# Supplementary Note: Interface Substitutions in an Antibody Fv Against the Phosphocarrier Protein HPr

## The starting interface

The target is HPr from Eubacteriales, a small phosphocarrier protein of the bacterial sugar-uptake phosphotransferase system. The binder is an antibody Fv, a heavy-chain variable domain paired with a light-chain one. Structures and binding effects alike are computed here, not measured. Residues are numbered sequentially along each chain as shown.

Target sequence: MISRTVTVNNNYGLHARPATFFIQKANSYKSSIWVDKDERRVNAKSLLGVLSLGIEKGMEITLIADGEDESVALDGLAALIETGFNE

Starting binder sequence: VH: QVQLVESGPEMRKPGESLKISCKTSGYTFKNYHIAWVRQLPGKGLQWMGIINLGESPARYHPSVQGHVTMSTDSSLTTAYLQWSSLKASDTGIYYCARLNTGKEKSNVLDSWGQGTLVTVSS VL: DIQLTQSPDSLAVSLGERATINCKSSQSLFYEPLNKNYLAWYQHKSGQPPKLLFFWASIRASGVSDRFSGSGSGTDFTLTIDNLQAEDVALYYCQHYLGSPKNFGQGTKLEIK

Predicted starting complex, target first:
Amino acid sequence: MISRTVTVNNNYGLHARPATFFIQKANSYKSSIWVDKDERRVNAKSLLGVLSLGIEKGMEITLIADGEDESVALDGLAALIETGFNE
Amino acid sequence: QVQLVESGPEMRKPGESLKISCKTSGYTFKNYHIAWVRQLPGKGLQWMGIINLGESPARYHPSVQGHVTMSTDSSLTTAYLQWSSLKASDTGIYYCARLNTGKEKSNVLDSWGQGTLVTVSS
Amino acid sequence: DIQLTQSPDSLAVSLGERATINCKSSQSLFYEPLNKNYLAWYQHKSGQPPKLLFFWASIRASGVSDRFSGSGSGTDFTLTIDNLQAEDVALYYCQHYLGSPKNFGQGTKLEIK
Repeated sequence: MISRTVTVNNNYGLHARPATFFIQKANSYKSSIWVDKDERRVNAKSLLGVLSLGIEKGMEITLIADGEDESVALDGLAALIETGFNE
Repeated sequence: QVQLVESGPEMRKPGESLKISCKTSGYTFKNYHIAWVRQLPGKGLQWMGIINLGESPARYHPSVQGHVTMSTDSSLTTAYLQWSSLKASDTGIYYCARLNTGKEKSNVLDSWGQGTLVTVSS
Repeated sequence: DIQLTQSPDSLAVSLGERATINCKSSQSLFYEPLNKNYLAWYQHKSGQPPKLLFFWASIRASGVSDRFSGSGSGTDFTLTIDNLQAEDVALYYCQHYLGSPKNFGQGTKLEIK
């Protein structure tokens, strides 16, 4: 189990299409994946879970992964966030 | 300067308990993970597991699961490895190492302790 | 679990010559979307802690001589030491860090011939 903190910088945060892209990417990995915000931890593969965190532009979140591809999962999701979800 | 300083050599008999330490300095303790790596006599380096300093439980290699316990003390910036009941086969050198969580060196062991020799014999 | 097999288990090379150490992974360590291989190399000299040599298969760590090079992709990786020096006598390990557990190869002992 490893973690990495990232800042969300896209205009919509983790809402609407960015949230959909995020959970689709998260679901492509074999590892269990979580998003932690302000001591709340939700399943990164759940759209409702991710939306419940209310993640806006400028907020810092922690990605957590545990499994056989955990490092790949964190790196892939962090890259998606850093590129502004390619859209 | 980043430093990991492990506790000194230990001699024990089978069945005894032991707790060794890895004192860290020169970086922000909670921003990295600590891995434990051992070298048994005549063997290579063996991954033992990792402890996440963000209050997540330790993840153990199957070969040591249930035999060792990893813990931390954030106020002392120290990681610990402990046995409740040592075996002669635990004789070896135990390294702590810092696991990087940043983008550029993600998940590599970039700083190591000097190693703790643990000798378990009758 | 991903297993790493190094070859040879030991080798002896004359001073000034080239040493070559291979590491084979039981599954690909390459992540195409980021173009990265999740492999590291370590040097372990007698009486010292292990030292990181390379990460991402080919990226040299700080303080590592340019006589060392890392190469390979997917399942096959190579550590090369040119112009071998006496201080290069050590055990060398590859390690994957794609996921858990982050297993090491069995190690390769390098000696002067």

In the modelled complex, the heavy chain covers the target's N-terminal strand and reaches towards its last helix. Heavy-chain His33 (CDR-H1) packs on target Ile2 and hydrogen-bonds to the backbone of Ser3. In CDR-H2, Ser56 rests on Met1 and Arg59 forms a salt bridge with Asp66. In CDR-H3, Lys103 pairs with Glu82, Ser106 hydrogen-bonds to Asp75, and Asn107 both packs on and hydrogen-bonds to Ser71.

The light chain sits over the acidic loop and the helix that follows it. From CDR-L1, Tyr31 contacts target Tyr29 and Val72, Leu34 packs on Asp75, and Tyr38 lies against Ser71, Val72 and Asp75 while hydrogen-bonding to Asp75. From CDR-L3, Leu98 packs on Asp69 and Val72, Lys102 forms a salt bridge with Glu70, and the backbones of Tyr97, Leu98 and Ser100 add hydrogen bonds to Ser71 and Gly67, with Ser100 also bonding to Glu70. This design is the first parent sequence.

## Light-chain Tyr38 and the heavy-chain contacts around it

The first variant carries one light-chain substitution, Y38S. With Y38S in place, the binder is predicted to underperform the parent sequence by a wide margin. Tyr38 of CDR-L1 supplies an aromatic ring against target Ser71, Val72 and Asp75, plus a hydrogen bond to Asp75. The model finds no dependable placement for the variant, so its new contacts cannot be read. Serine keeps a hydroxyl but loses the ring, and is probably too small to fill the same space. The parent sequence stands.

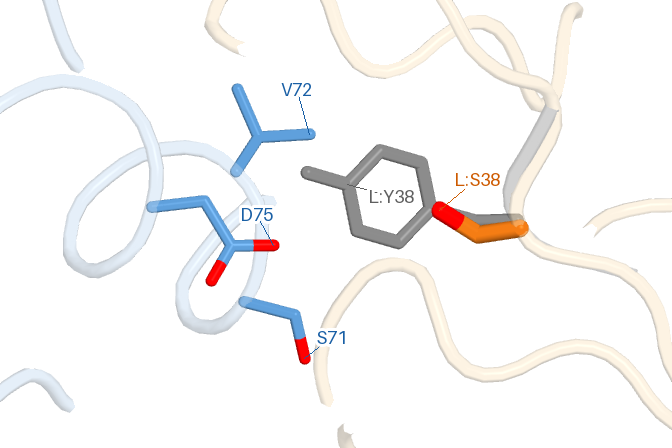
Light-chain Y38S laid onto the parent pose, with the old side chain in gray, the new one in orange and target residues Ser71, Val72 and Asp75 in blue. Only one of the repeated predictions is pictured each time, with dashes for its possible hydrogen bonds; a bond that most other predictions lack is treated as absent in the text.

The next variant combines heavy-chain I50F/N52H/G54Y/S106K. There is reason to expect that this set makes binding to the target much weaker. In the parent sequence, Ile50 and Asn52 of CDR-H2 only graze the target's N-terminal residues, Gly54 has no lasting contact, and Ser106 of CDR-H3 hydrogen-bonds to Asp75. The variant has no trustworthy modelled pose. Added bulk in CDR-H2 may crowd the N-terminal strand, but the four changes cannot be separated. None is kept.

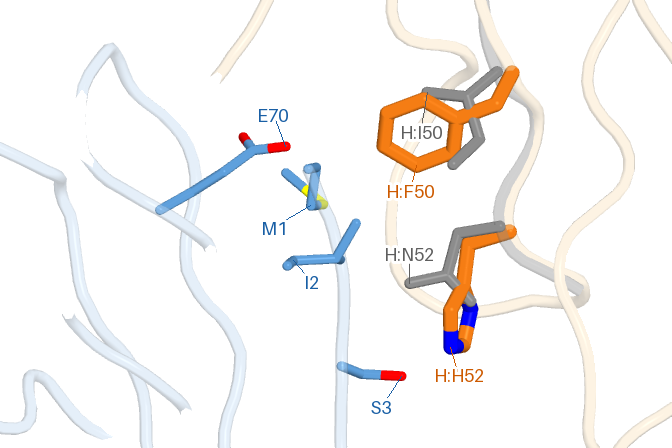
Heavy-chain I50F and N52H laid onto the parent pose, near target residues Met1, Ile2, Ser3 and Glu70.

Another variant pairs heavy-chain S56T with light-chain Y38N. Once S56T/Y38N is introduced, the modelled interaction between this binder and the target weakens severely. Heavy-chain Ser56 packs on Met1 in the parent sequence, and threonine is a modest change there. Light-chain Asn38 is polar but lacks the aromatic ring that Tyr38 lays against Val72, which is a plausible cause, though the pair is not tested apart. Again the model cannot place the complex reliably, and the parent sequence is unchanged.

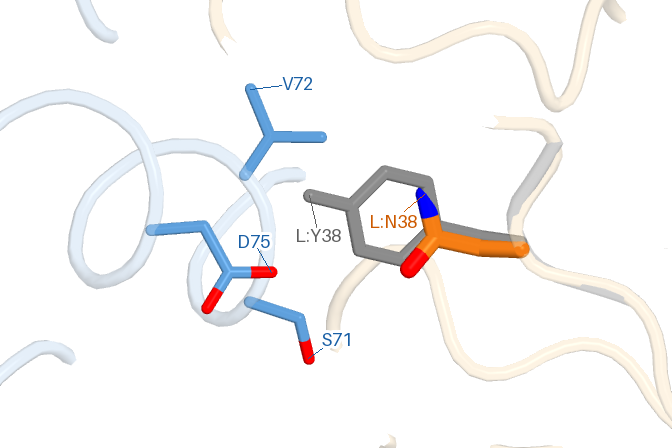
Light-chain Y38N laid onto the parent pose, with target residues Ser71, Val72 and Asp75.

The following variant joins heavy-chain S106K/N107K to light-chain Y31W/W56V. With these substitutions, the binder is expected to bind far less tightly. The parent's Ser106 and Asn107 hydrogen-bond to target Asp75 and Ser71, and light-chain Tyr31 hydrogen-bonds to Tyr29 while packing on Tyr29 and Val72. Light-chain Trp56 has no steady target contact. One possible reason is that two long lysines fit poorly where small polar side chains sat, but with no reliable pose this remains open. All four positions revert.

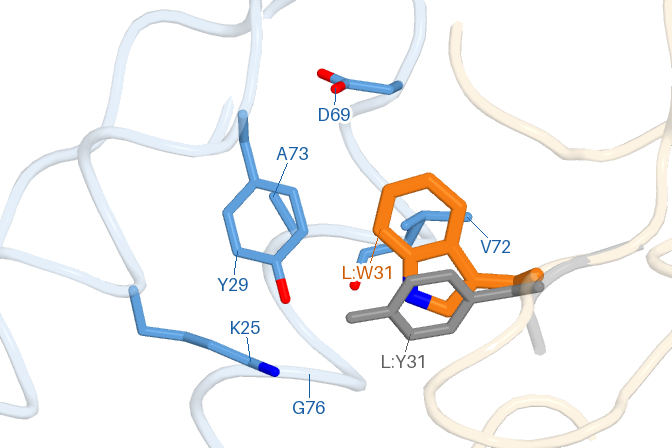
Light-chain Y31W laid onto the parent pose, with target residues including Tyr29, Asp69 and Val72.

Next come heavy-chain H33W/N107Q and light-chain Y38W/Y97R together. With this set in place, the binder is predicted to fall well short of the parent sequence. Heavy-chain His33 packs on Ile2 and bonds to the backbone of Ser3, while Asn107 contacts Ser71. Light-chain Tyr97 reaches Ser71 through its own backbone, so its side chain is not the contacting part. Tryptophan keeps an aromatic group at both 33 and 38, yet its larger size may not be accommodated. The pose is unresolved, no single change can be blamed, and the parent sequence remains.

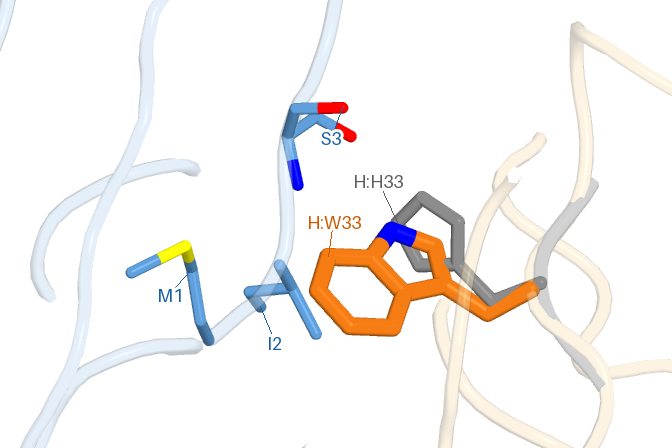
Heavy-chain H33W laid onto the parent pose, with target residues Met1, Ile2 and Ser3.

A further variant carries light-chain L34D/Y38E. There is reason to expect that L34D/Y38E makes binding to the target much weaker. Both parent side chains, Leu34 and Tyr38, pack on Asp75, and Tyr38 also hydrogen-bonds to it. The substitutions bring two negative charges towards that negative residue, so repulsion is a likely contributor. The model offers no firm pose to confirm this, and neither substitution is carried forward.

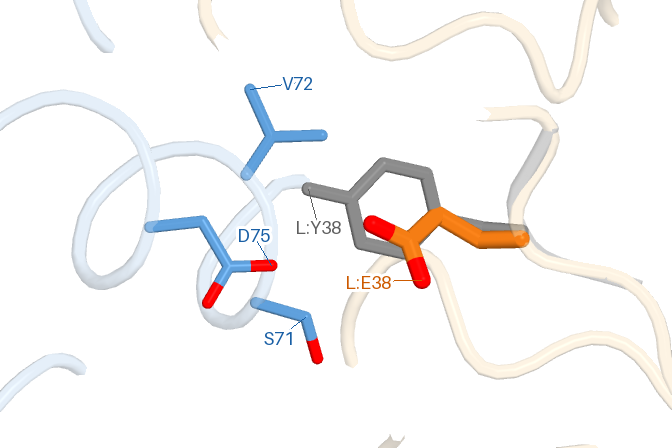
Light-chain Y38E laid onto the parent pose, with target residues Ser71, Val72 and Asp75.

## The light-chain CDR-L3 loop and the acidic target loop

This variant carries light-chain G99K/K102R. Once G99K/K102R is introduced, the interaction between this binder and the target is predicted to strengthen. Gly99 barely meets the acidic loop, whereas Lys99 packs on Glu68. Arg102 keeps the salt bridge that Lys102 makes with Glu70 and adds a hydrogen bond to Ser71. Elsewhere, heavy-chain Arg59 gains a salt bridge with Glu70, while light-chain Leu98 loses its backbone hydrogen bond with Ser71. Positive side chains suit this negatively charged stretch, a reasonable explanation for the pair, though not for either change alone. Both are carried into the new parent sequence.

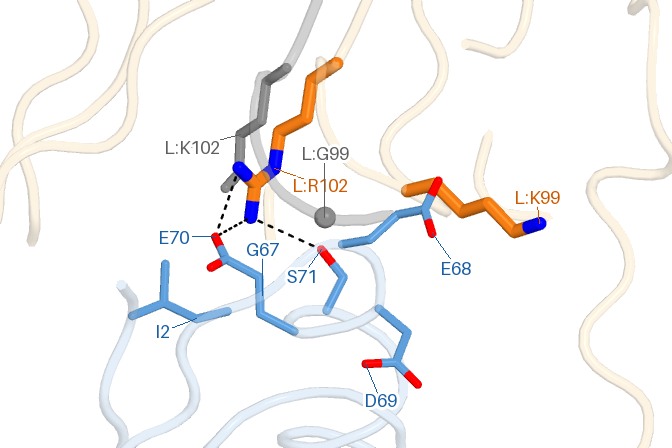
Light-chain G99K and K102R beside target residues Glu68, Asp69, Glu70 and Ser71.

Heavy-chain K103Q and light-chain Y38K are then combined. With K103Q/Y38K, the binder is expected to bind far less tightly. Heavy-chain Lys103 now packs on target Arg4 and Glu82, and light-chain Tyr38 keeps its place against Ser71, Val72 and Asp75. Lysine at 38 could in principle attract Asp75, but it gives up the aromatic ring, which may matter more. No dependable pose emerges, and the two effects stay entangled. The parent sequence is retained.

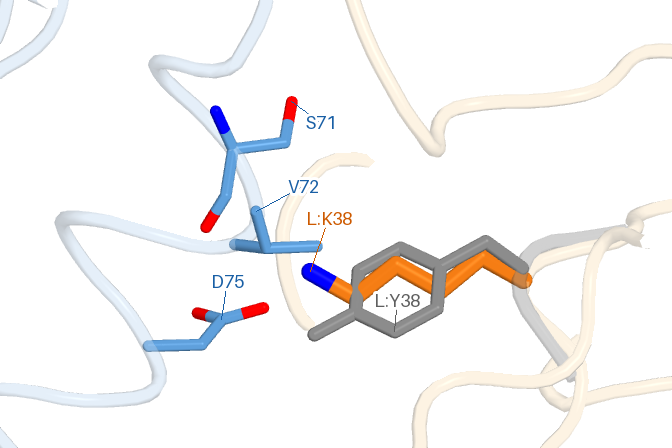
Light-chain Y38K laid onto the parent pose, with target residues Ser71, Val72 and Asp75.

The next variant has light-chain S100D/R102P. With S100D/R102P in place, the binder is predicted to perform far worse than the parent sequence. Asp100 keeps the backbone hydrogen bond with Glu68 but sets a negative charge close to Glu70. Pro102 has no steady contact, so the salt bridge to Glu70 and the hydrogen bond to Ser71 both disappear. Heavy-chain Lys105 gains a salt bridge with Glu82, apparently without compensating. Swapping positive for negative charge beside Glu70 is the likeliest reason for the joint result. Ser100 and Arg102 stay.

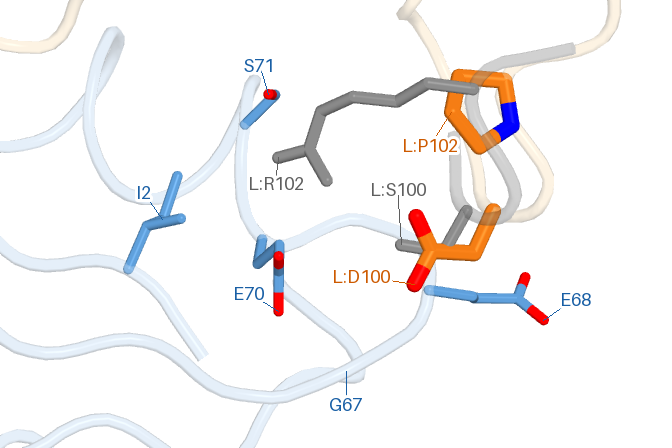
Light-chain S100D and R102P beside target residues Gly67, Glu68, Glu70 and Ser71.

## Heavy-chain CDR-H2 and CDR-H3 against the N-terminal strand and helices

A single heavy-chain substitution, N52S, follows. There is reason to expect that N52S makes binding to the target stronger. Asn52 touches Met1 and Ser3 only lightly, and Ser52 touches Met1 more lightly still. The contacts therefore do not explain the predicted gain. N52S nevertheless joins the parent sequence.

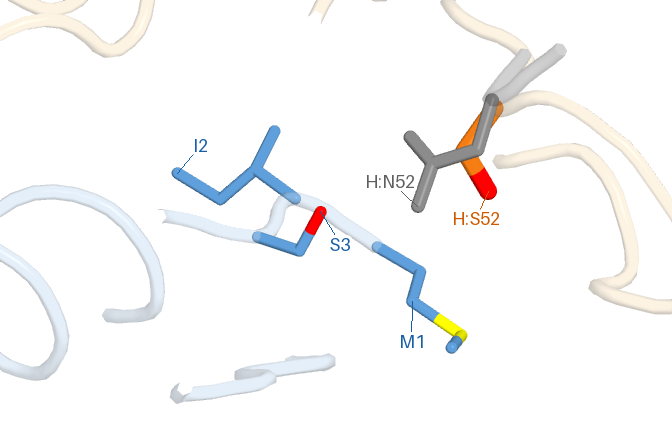
Heavy-chain N52S near target residues Met1, Ile2 and Ser3.

The variant after that combines heavy-chain H33Y/I50V/N107L with light-chain S100N. Once these four are introduced, the modelled interaction between this binder and the target weakens severely. Tyr33 still packs on Ile2 and adds a hydrogen bond to Ser3, and light-chain Asn100 gains polar contacts with Gly67 and Glu70. By contrast, heavy-chain Leu107 packs on Ile2 and Ser71 but loses the hydrogen bond to Ser71. A nonpolar side chain there may be part of the problem, though the set does not isolate it. All four changes are dropped.

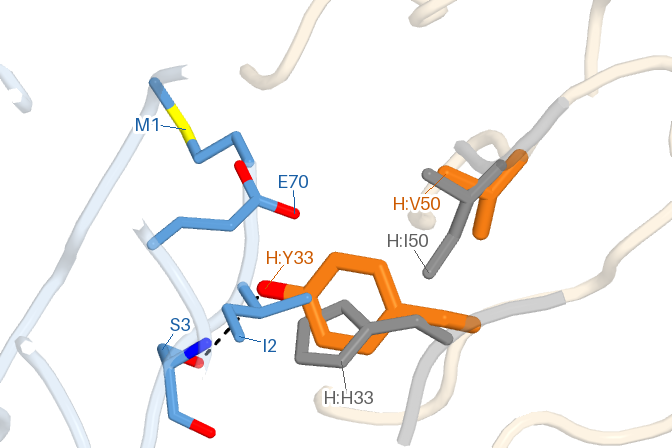
Heavy-chain H33Y and I50V near target residues Met1, Ile2, Ser3 and Glu70.

Heavy-chain R59N/N107H comes next. With R59N/N107H, the binder is expected to bind less tightly. Arg59 in the parent sequence bridges Asp66 and Glu70 and packs on Gly67, whereas Asn59 only brushes Met1 and Glu70. His107 exchanges the hydrogen bond to Ser71 for one to Asp75. Losing a positive charge between two acidic residues is a sensible explanation, with the contribution of N107H unresolved. Arg59 and Asn107 are retained.

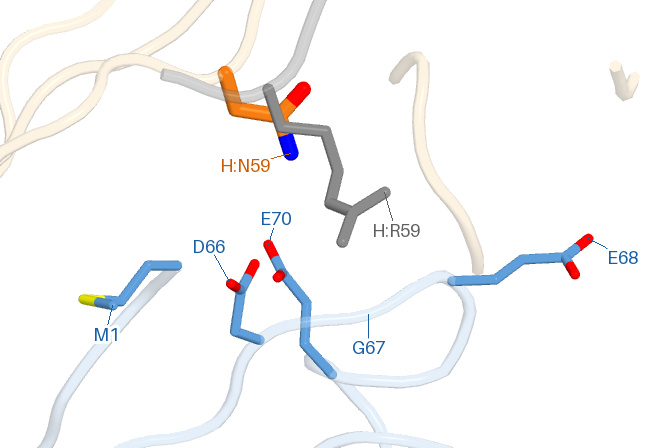
Heavy-chain R59N near target residues Asp66, Gly67 and Glu70.

Heavy-chain K103N is tried alone. With K103N in place, the binder is predicted to underperform the parent sequence. Lys103 packs on Arg4 and Glu82. Asn103 instead hydrogen-bonds to Arg4 and no longer packs on Glu82, and heavy-chain Thr101 loses its packing on Ile2. The shorter, neutral side chain probably gives up a favorable charge near Glu82. Lys103 stays in the parent sequence.

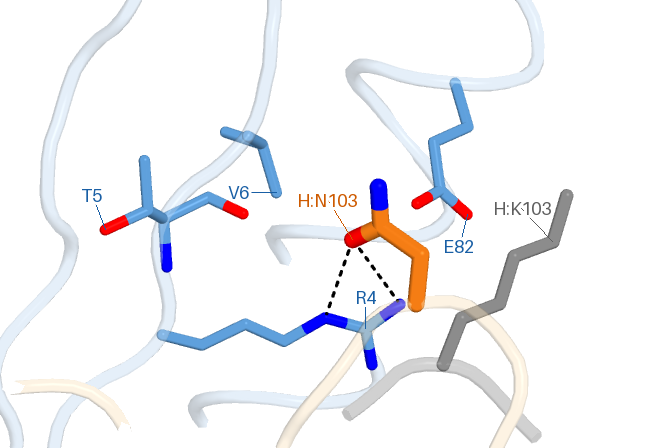
Heavy-chain K103N near target residues Arg4, Thr5, Val6 and Glu82.

Heavy-chain K30N/K103N/S106A now joins light-chain R102G. There is reason to expect that this combination makes binding to the target much weaker. Ala106 cannot make the side-chain hydrogen bond that Ser106 forms with Asp75, and light-chain Gly102 removes the contacts with Glu70 and Ser71. Asn103 is left with only light contacts, while Lys30 barely reaches Ser3 to begin with. Lost polar and charged side chains fit the result, but their shares are unknown. The parent sequence holds.

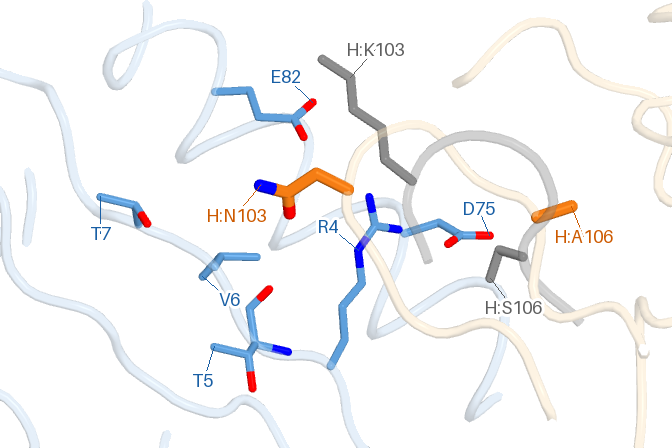
Heavy-chain K103N and S106A near target residues Arg4, Asp75 and Glu82.

## Heavy-chain CDR-H1 and CDR-H2 with the light-chain CDR-L3 tip

This variant combines heavy-chain Y32I/S52N/P57G with light-chain K99L. Once the four are introduced, the interaction between this binder and the target is predicted to strengthen. Asn52 returns and now hydrogen-bonds to Ser3, while neighboring Asn31 packs on Arg4. Light-chain Leu99 packs on Glu68 and Asp69, where Lys99 packed on Glu68 alone. Ile32 makes no steady contact and Gly57 only skims Met1. The extra polar contact at Ser3 may help, but nothing here separates the four. All are carried forward.

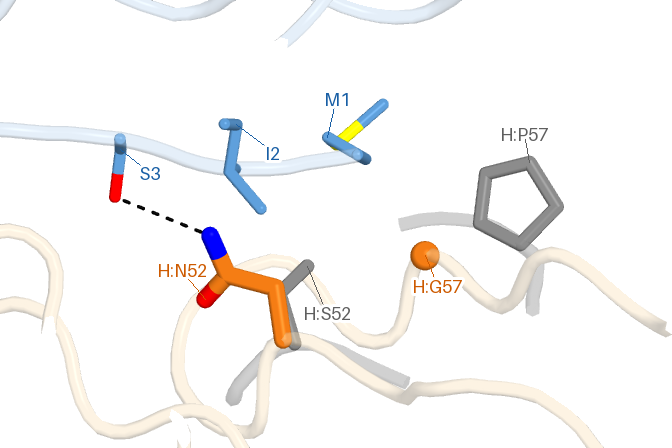
Heavy-chain S52N and P57G near target residues Met1, Ile2 and Ser3.

Heavy-chain S106D is paired with light-chain R102P. With S106D/R102P, the binder is expected to bind far less tightly. Asp106 packs on Asp75 but places like charges together and loses the hydrogen bond that Ser106 makes. Light-chain Pro102 again forfeits the salt bridge to Glu70 and the hydrogen bond to Ser71. Unfavorable charge at both sites is the probable explanation, with the two effects unseparated. Neither substitution is kept.

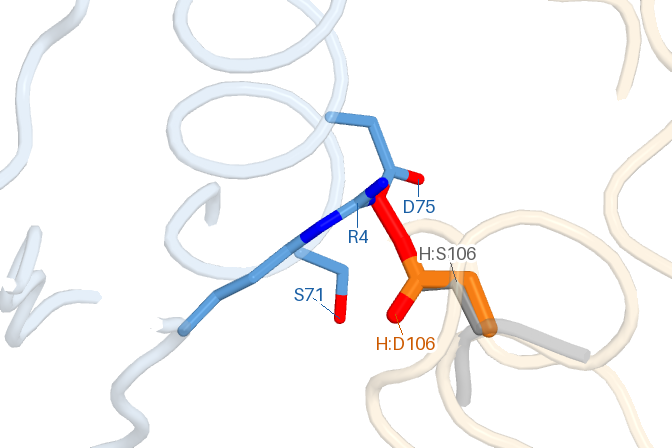
Heavy-chain S106D near target residues Arg4, Ser71 and Asp75.

## The best design and what this target wants

The best design is therefore the parent sequence that carries heavy-chain Y32I/P57G and light-chain G99L/K102R relative to the start, with heavy-chain Asn52 restored. It is predicted to bind far better than the starting design.

Best binder sequence: VH: QVQLVESGPEMRKPGESLKISCKTSGYTFKNIHIAWVRQLPGKGLQWMGIINLGESGARYHPSVQGHVTMSTDSSLTTAYLQWSSLKASDTGIYYCARLNTGKEKSNVLDSWGQGTLVTVSS VL: DIQLTQSPDSLAVSLGERATINCKSSQSLFYEPLNKNYLAWYQHKSGQPPKLLFFWASIRASGVSDRFSGSGSGTDFTLTIDNLQAEDVALYYCQHYLLSPRNFGQGTKLEIK

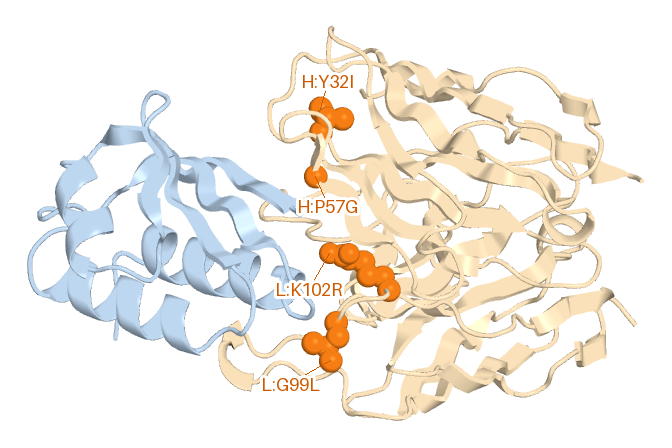
The whole modelled complex, with the target in pale blue, the binder in pale orange and the side chains that differ from the start as orange spheres.

The predictions favor a binder that meets HPr's acidic loop and helix with positive and polar groups while holding its N-terminal strand. Light-chain Tyr38 is the clearest requirement. Serine, asparagine, tryptophan, glutamate and lysine all accompany large predicted losses, although only serine is tested alone. The position appears to want tyrosine's particular size, ring and hydroxyl against Val72 and Asp75.

Near Glu70, light-chain position 102 favors arginine; proline and glycine appear only in variants predicted to be much weaker, always with other changes. Heavy-chain Arg59 suits the space between Asp66 and Glu70 for the same reason of charge. At light-chain position 99, both lysine and leucine occur in improved combinations, so reaching the loop may matter more than charge.

On the heavy chain, Lys103 is supported by the single K103N test. Ser106 and Asn107 look best left as small polar residues facing Asp75 and Ser71, since every replacement tried coincides with a predicted loss, though never in isolation. His33 is likewise favored over tryptophan or tyrosine, with the same doubt. Position 52 is unsettled: serine helps alone, yet asparagine returns within a better combination.

What to avoid is negative charge facing Glu70 or Asp75, loss of the basic side chains that meet acidic residues, and replacement of Tyr38.